# Varying a nanobody against a bacterial HMA domain-containing protein

The target is a bacterial HMA domain-containing protein: MIKTNFKITNLDCEACIKLSTMALKKLPSVQTVKINLESGATEVESNQELEWEDIKTALVEVDKIAEK

The starting nanobody, numbered sequentially like the target: QVQLQESGGGLVQAGGSLRLSCAASGTIFEFIFDGWYRQAPGKERELVAGIFLHDDTDYADSVKSRFTISRDNAKNTVYLQMNSLKPEDTAVYYCAAMEESEPDQMYWGQGTQVTVSS

This is the structural model for those sequences.
Amino acid sequence: MIKTNFKITNLDCEACIKLSTMALKKLPSVQTVKINLESGATEVESNQELEWEDIKTALVEVDKIAEK
Amino acid sequence: QVQLQESGGGLVQAGGSLRLSCAASGTIFEFIFDGWYRQAPGKERELVAGIFLHDDTDYADSVKSRFTISRDNAKNTVYLQMNSLKPEDTAVYYCAAMEESEPDQMYWGQGTQVTVSS
Repeated sequence: MIKTNFKITNLDCEACIKLSTMALKKLPSVQTVKINLESGATEVESNQELEWEDIKTALVEVDKIAEK
Repeated sequence: QVQLQESGGGLVQAGGSLRLSCAASGTIFEFIFDGWYRQAPGKERELVAGIFLHDDTDYADSVKSRFTISRDNAKNTVYLQMNSLKPEDTAVYYCAAMEESEPDQMYWGQGTQVTVSS
């Protein structure tokens, strides 16, 4: 199980968390997603290493910006 | 393919109200999310109000208690009731809808201008 940590910079409501979680769960081998609303701190657990560009692209689809 | 069309925008004085509509057409299964976004000049687009399955609604703090999102499934239409409008609510408002698919697909409307004068 691989953990990938990053920050989502424009979270401001619970809907943003739900949409971001849905988008990240569609990435290959993702098992769990944890997002902190106040900080934007995000942890994704997956069976395979995730590509950073794929994470960014998934979140752009739901109008979110990720930073390492 | 799904198409979204906003209506109801326009010019209104501060303290006024507007009701935005977003009609969906095309091949539609059930949307898992409907939302209203807005973008003011020089700012990032922000989610204003959203409604998920089972009428689970969320609002941005800046519009909470003033705006209400609702959905009429028989008409495939989502509404945003905007009350007590302020000049800072001036923006282009976009509706968006997500259809569960592989991968999930977000659809966007063209946008409707809302201008609130003081």

All structures and binding changes here are computed predictions, and none has been confirmed by measurement.

## 1. Positions 52 and 104

Q: What happens when the binder's phenylalanine 52 changes to tryptophan and aspartate 104 to valine?

A: Predicted binding is improved, and this variant becomes the parent. In CDR2, the larger ring keeps target Lys18 and Leu19 and trades Ala15 for Met22. In CDR3, Val104 gives up a salt bridge with target Lys26 to lie against Ala23 and Glu61.

Binder Glu100 takes over that bridge, Glu102 also meets Lys26, and Gln105 hydrogen-bonds to target Glu61, though binder Asp56 loses its bridge to Lys18. Added nonpolar contact may help, but neither change can be credited alone.

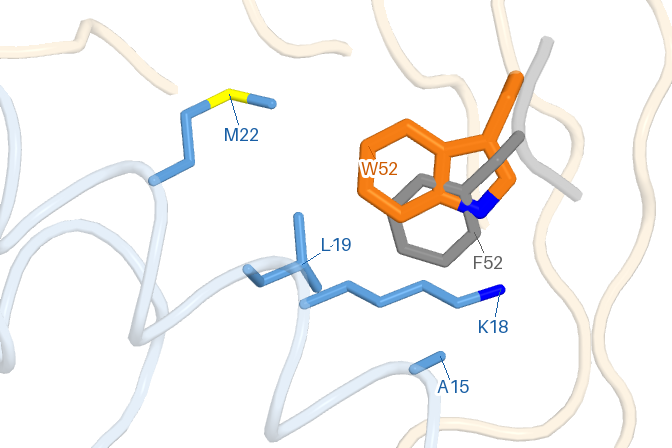
Phenylalanine 52 to tryptophan beside target Ala15, Lys18, Leu19 and Met22, with the old side chain gray, the new orange and the target blue. Dashes in these pictures mark polar contacts in a single prediction; the description keeps to bonds found in a majority of the models.

## 2. Position 33

Q: How does phenylalanine 33 to lysine fare in CDR1?

A: It is expected to hurt badly, and the binder can no longer be placed reliably. Phe33 rests against target Leu19, a greasy neighbor that probably suits a ring better than a charge.

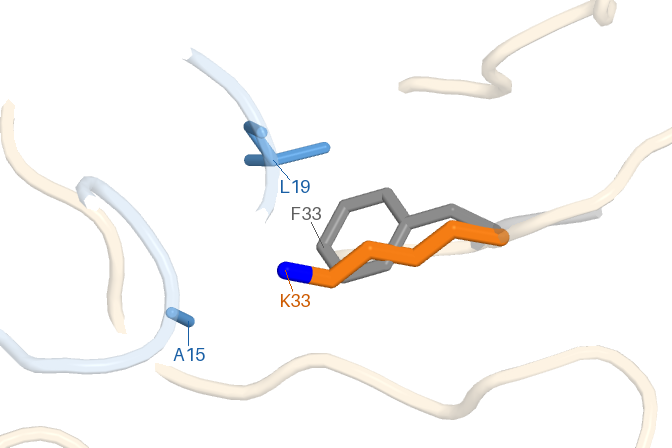
Phenylalanine 33 to lysine, overlaid on the parent's pose near target Ala15 and Leu19.

## 3. Positions 101 and 105

Q: What about serine 101 to glutamine with glutamine 105 to asparagine?

A: The variant ranks worse. Position 101 loses a faint contact with target Lys26, and the shorter Asn105 seems unable to reach Glu61. Binder Glu100's salt bridge and Met106's backbone hydrogen bond to Glu61 also go, apparently outweighing new contacts with target Ala15 and Leu19.

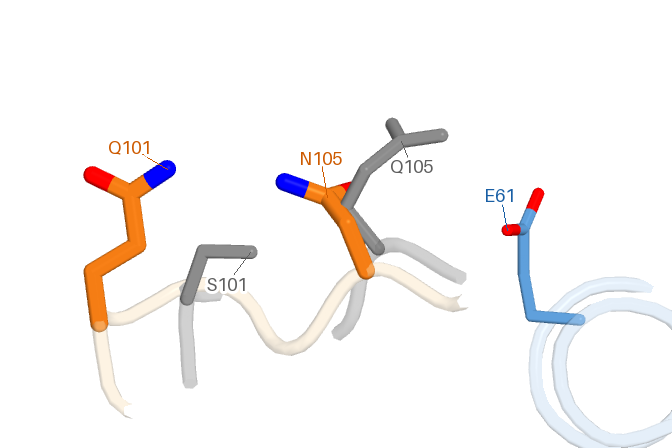
Glutamine 105 to asparagine and serine 101 to glutamine, with target Glu61.

## 4. Positions 33 and 101

Q: What follows from phenylalanine 33 to tyrosine and serine 101 to leucine?

A: Predicted binding is sharply reduced, with no dependable model of the complex. Tyrosine's hydroxyl may fit poorly by target Leu19, though the bulkier residue at 101 could also contribute.

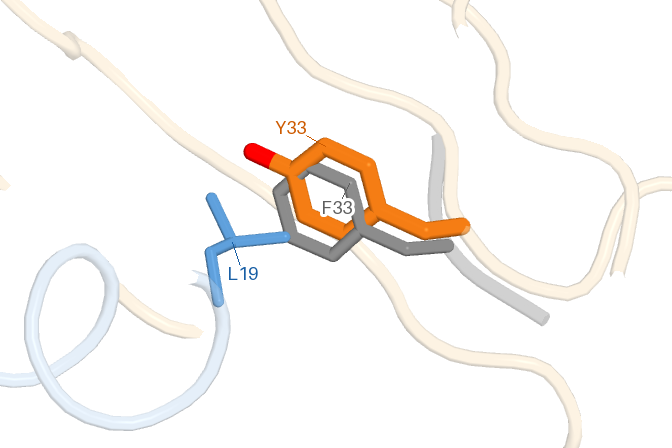
Phenylalanine 33 to tyrosine, with target Leu19.

## 5. Positions 32 and 52

Q: How do isoleucine 32 to tyrosine and tryptophan 52 to valine compare with the parent?

A: The pair ranks far worse, and its placement is uncertain. Ile32 touches target Met22, while Trp52 spans Lys18, Leu19 and Met22. Valine may be too small to cover that stretch of helix, or tyrosine too large for its spot.

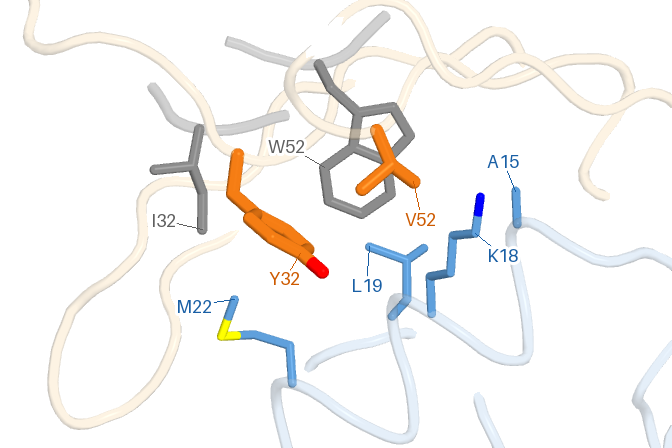
Tryptophan 52 to valine and isoleucine 32 to tyrosine, with target Ala15, Lys18, Leu19 and Met22.

## 6. Positions 98 and 100

Q: What do methionine 98 to glutamine and glutamate 100 to tyrosine do in CDR3?

A: The variant is predicted to bind more weakly, and in a different orientation. Polar Gln98 loses target Leu19. Tyr100 cannot form the Lys26 salt bridge and instead meets target Ile17, Ile35 and Leu37, hydrogen-bonding to Thr21 and the Ile35 backbone. These contacts apparently fail to make up for the old arrangement.

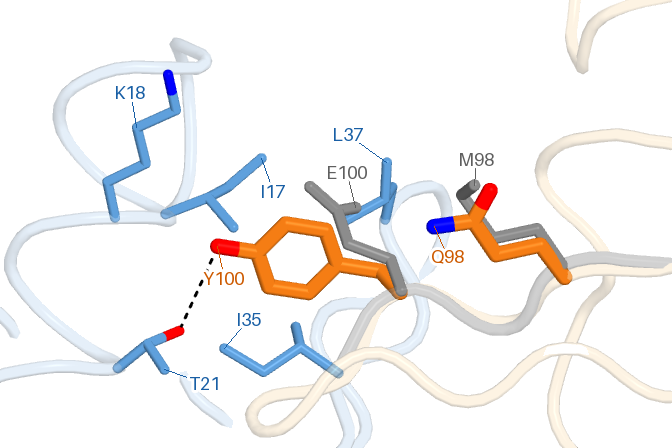
Glutamate 100 to tyrosine and methionine 98 to glutamine, with the parent overlaid on the new pose by target Ile17, Lys18, Thr21, Ile35 and Leu37.

## 7. Positions 33 and 101

Q: What comes of phenylalanine 33 to leucine with serine 101 to glycine?

A: This ranks far worse and yields no trustworthy pose. Leucine is nonpolar but may not match the flat ring's fit against target Leu19. Glycine could also loosen CDR3.

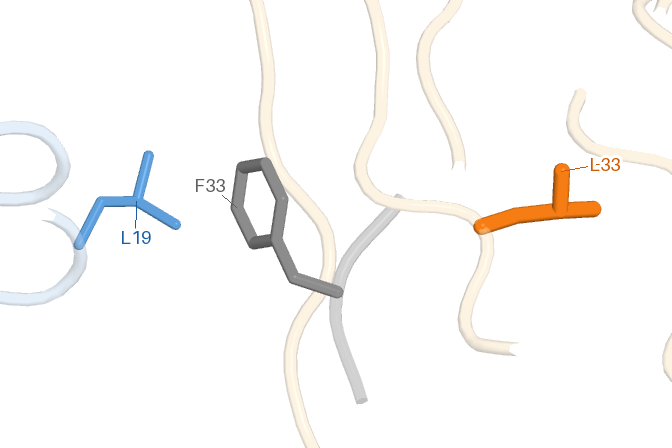
Phenylalanine 33 to leucine, overlaid on the parent's pose beside target Leu19.

## 8. Position 33

Q: And phenylalanine 33 to arginine?

A: Predicted binding is greatly reduced, with no reliable placement. Like lysine, arginine removes the benzene ring and brings a charge toward target Leu19, which cannot compensate for it.

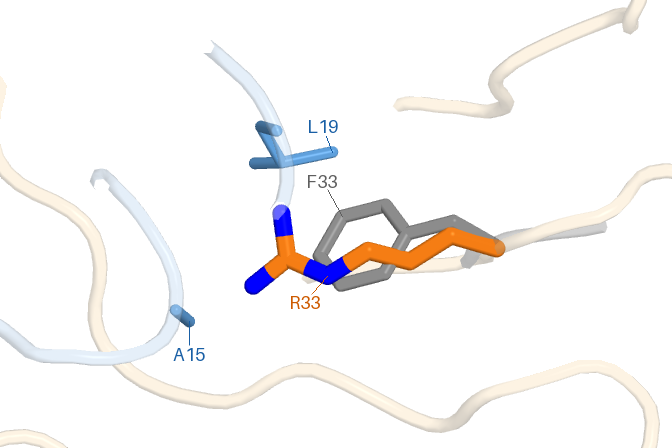
Phenylalanine 33 to arginine, overlaid on the parent's pose near target Ala15 and Leu19.

## 9. Positions 33 and 58

Q: How does the binder take phenylalanine 33 to valine plus aspartate 58 to serine?

A: The pair is expected to hurt severely, leaving the pose unresolved. Valine offers target Leu19 less surface, and serine lacks the charge with which Asp58, in CDR2, pairs with target Lys18. Either loss could be responsible.

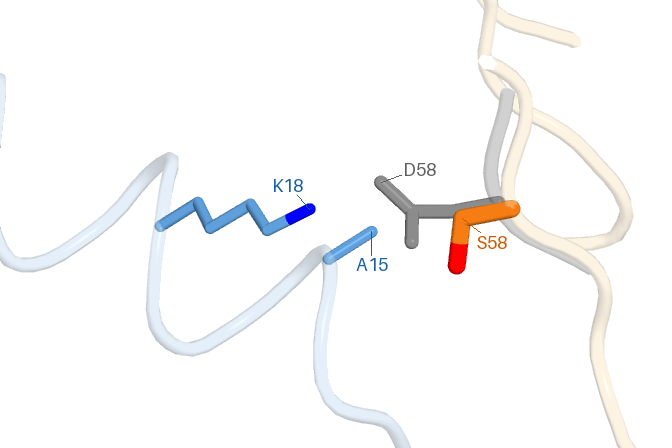
Aspartate 58 to serine, overlaid on the parent's pose near target Ala15 and Lys18.

## 10. Position 58

Q: What does aspartate 58 to methionine do alone?

A: It ranks far worse, and no convincing complex emerges. Asp58 sits against target Ala15 and forms a salt bridge with Lys18. This single change suggests that the site needs a short, acidic side chain.

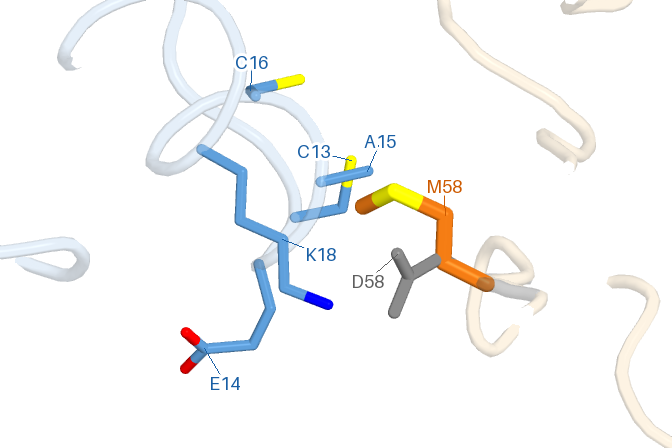
Aspartate 58 to methionine, overlaid on the parent's pose beside target Cys13, Glu14, Ala15, Cys16 and Lys18.

## 11. Position 100

Q: What is the effect of glutamate 100 to proline?

A: Predicted binding is reduced. The salt bridge to target Lys26 disappears, and proline makes no lasting contact in return. As with tyrosine here, the missing charge is a plausible cause.

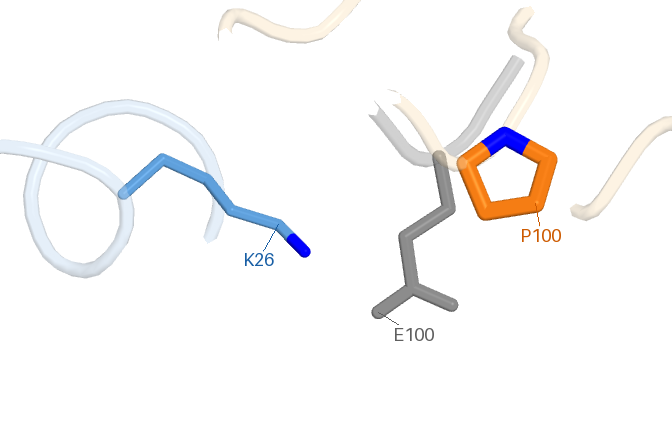
Glutamate 100 to proline, with target Lys26.

## 12. Positions 34 and 98

Q: Where do aspartate 34 to isoleucine and methionine 98 to leucine lead?

A: This variant is predicted to bind more tightly and becomes the parent. Neither residue at 34, in CDR1, consistently touches the target. Met98 lay against target Leu19, whereas Leu98 only grazes Leu19, Met22 and Val62. Binder Trp52 gains target Ala15, while Gln105 loses its hydrogen bond. The contacts do not clearly explain the gain.

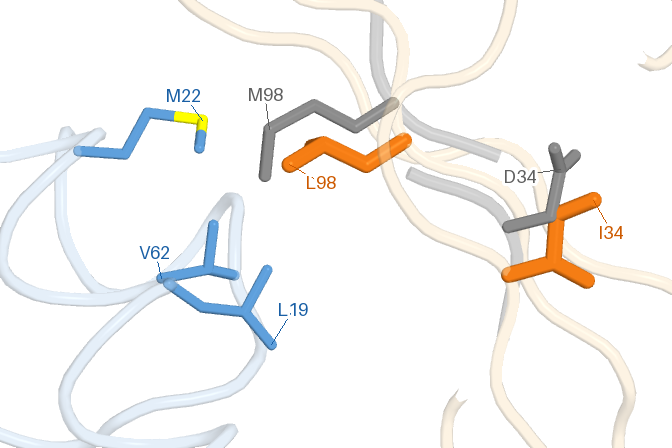
Methionine 98 to leucine and aspartate 34 to isoleucine, with target Leu19, Met22 and Val62.

## 13. Positions 33 and 98

Q: What about phenylalanine 33 to leucine with leucine 98 to serine?

A: The result ranks far worse, with an uncertain pose. Phe33 now touches target Ala15 and Leu19, and Leu98 borders the same nonpolar patch. Shrinking both probably leaves it poorly covered.

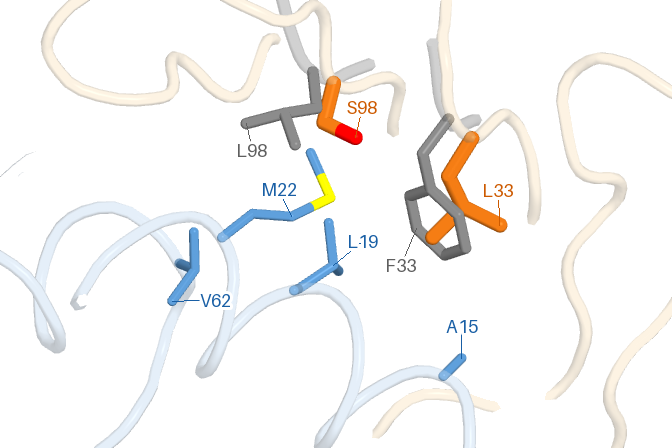
Phenylalanine 33 to leucine and leucine 98 to serine, with target Ala15, Leu19, Met22 and Val62.

## 14. Position 106

Q: How does methionine 106 to leucine fare in CDR3?

A: It is expected to help, and is carried into the parent. Leu106 keeps the backbone hydrogen bond to target Glu61 and the contact with Val62. Binder Leu98 now settles against target Met22, and Gln105 regains its hydrogen bond to Glu61. The less flexible leucine may seat the loop better.

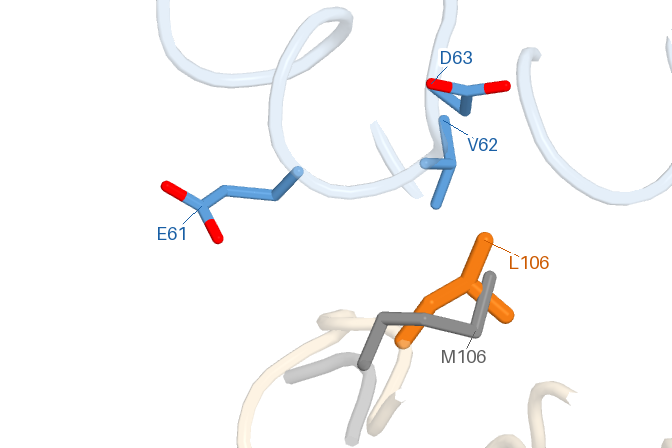
Methionine 106 to leucine, with target Glu61, Val62 and Asp63.

## 15. Positions 33 and 104

Q: What happens with phenylalanine 33 to methionine and valine 104 to aspartate?

A: Predicted binding is heavily reduced, and the binder finds no reliable position. Methionine removes the ring beside target Ala15 and Leu19. Aspartate returns a charge to where Val104 meets target Met22, Ala23 and Lys26, but its share of the loss is unclear, since every variant lacking Phe33 has fared this poorly.

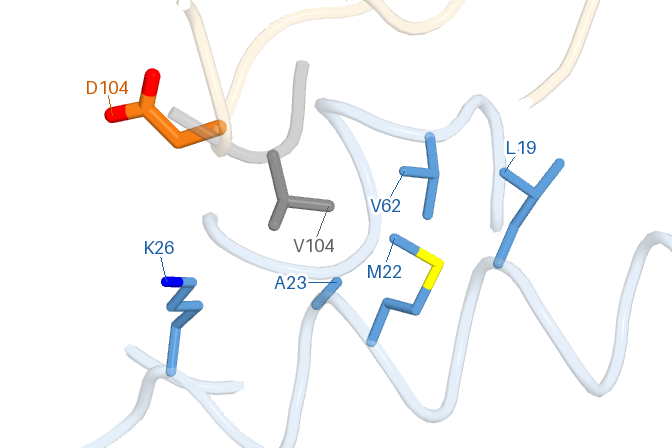
Valine 104 to aspartate, overlaid on the parent's pose near target Leu19, Met22, Ala23, Lys26 and Val62.

## 16. Positions 59 and 105

Q: What do tyrosine 59 to methionine and glutamine 105 to glutamate do?

A: The variant is predicted to bind more weakly. Either residue at 59, in CDR2, only brushes target Cys13. Glu105 still touches target Glu61 but replaces a hydrogen bond with like charges. That repulsion probably outweighs binder Trp52's added contact with Met22 and Asp58's new hydrogen bond to the Ala15 backbone.

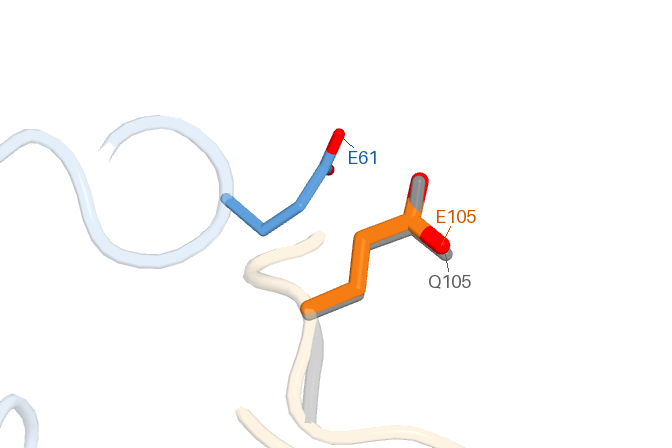
Glutamine 105 to glutamate, with target Glu61.

## The resulting design

The best design is variant 14, which ranks far better than the start and has a confidently predicted interface. It carries Ile34, Trp52, Leu98, Val104 and Leu106.

Its sequence: QVQLQESGGGLVQAGGSLRLSCAASGTIFEFIFIGWYRQAPGKERELVAGIWLHDDTDYADSVKSRFTISRDNAKNTVYLQMNSLKPEDTAVYYCAALEESEPVQLYWGQGTQVTVSS

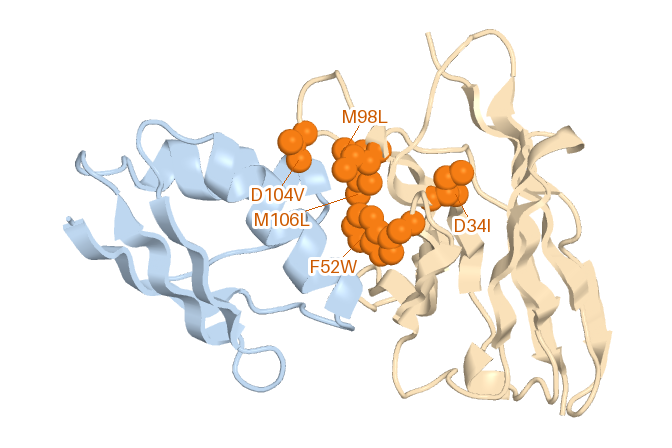
The final complex, with the target pale blue, the binder pale orange and the changed side chains as orange spheres.

## What this target wants

The predictions favor nonpolar cover over the target's helical Ala15, Leu19, Met22 and Ala23, supplied by binder Ile32, Phe33, Trp52, Leu98 and Val104. Phenylalanine at 33 looks especially important, although only lysine and arginine were tried there alone.

Around that patch, they favor aspartate at binder 58 for target Lys18, glutamine at 105 for Glu61, and leucine at 106 against Val62. The binder's framework contributes too, though it was never varied: Arg45 pairs with target Asp63, Tyr37 and Trp108 touch that same residue, and Leu47 lies along Cys13, Ala15 and Cys16.

The predictions argue against charged or small polar side chains beside target Leu19, losing the acid at binder 58, and a shorter or acidic residue at 105. Replacing binder Glu100 also ranks worse, although its salt bridge is not among the final design's contacts.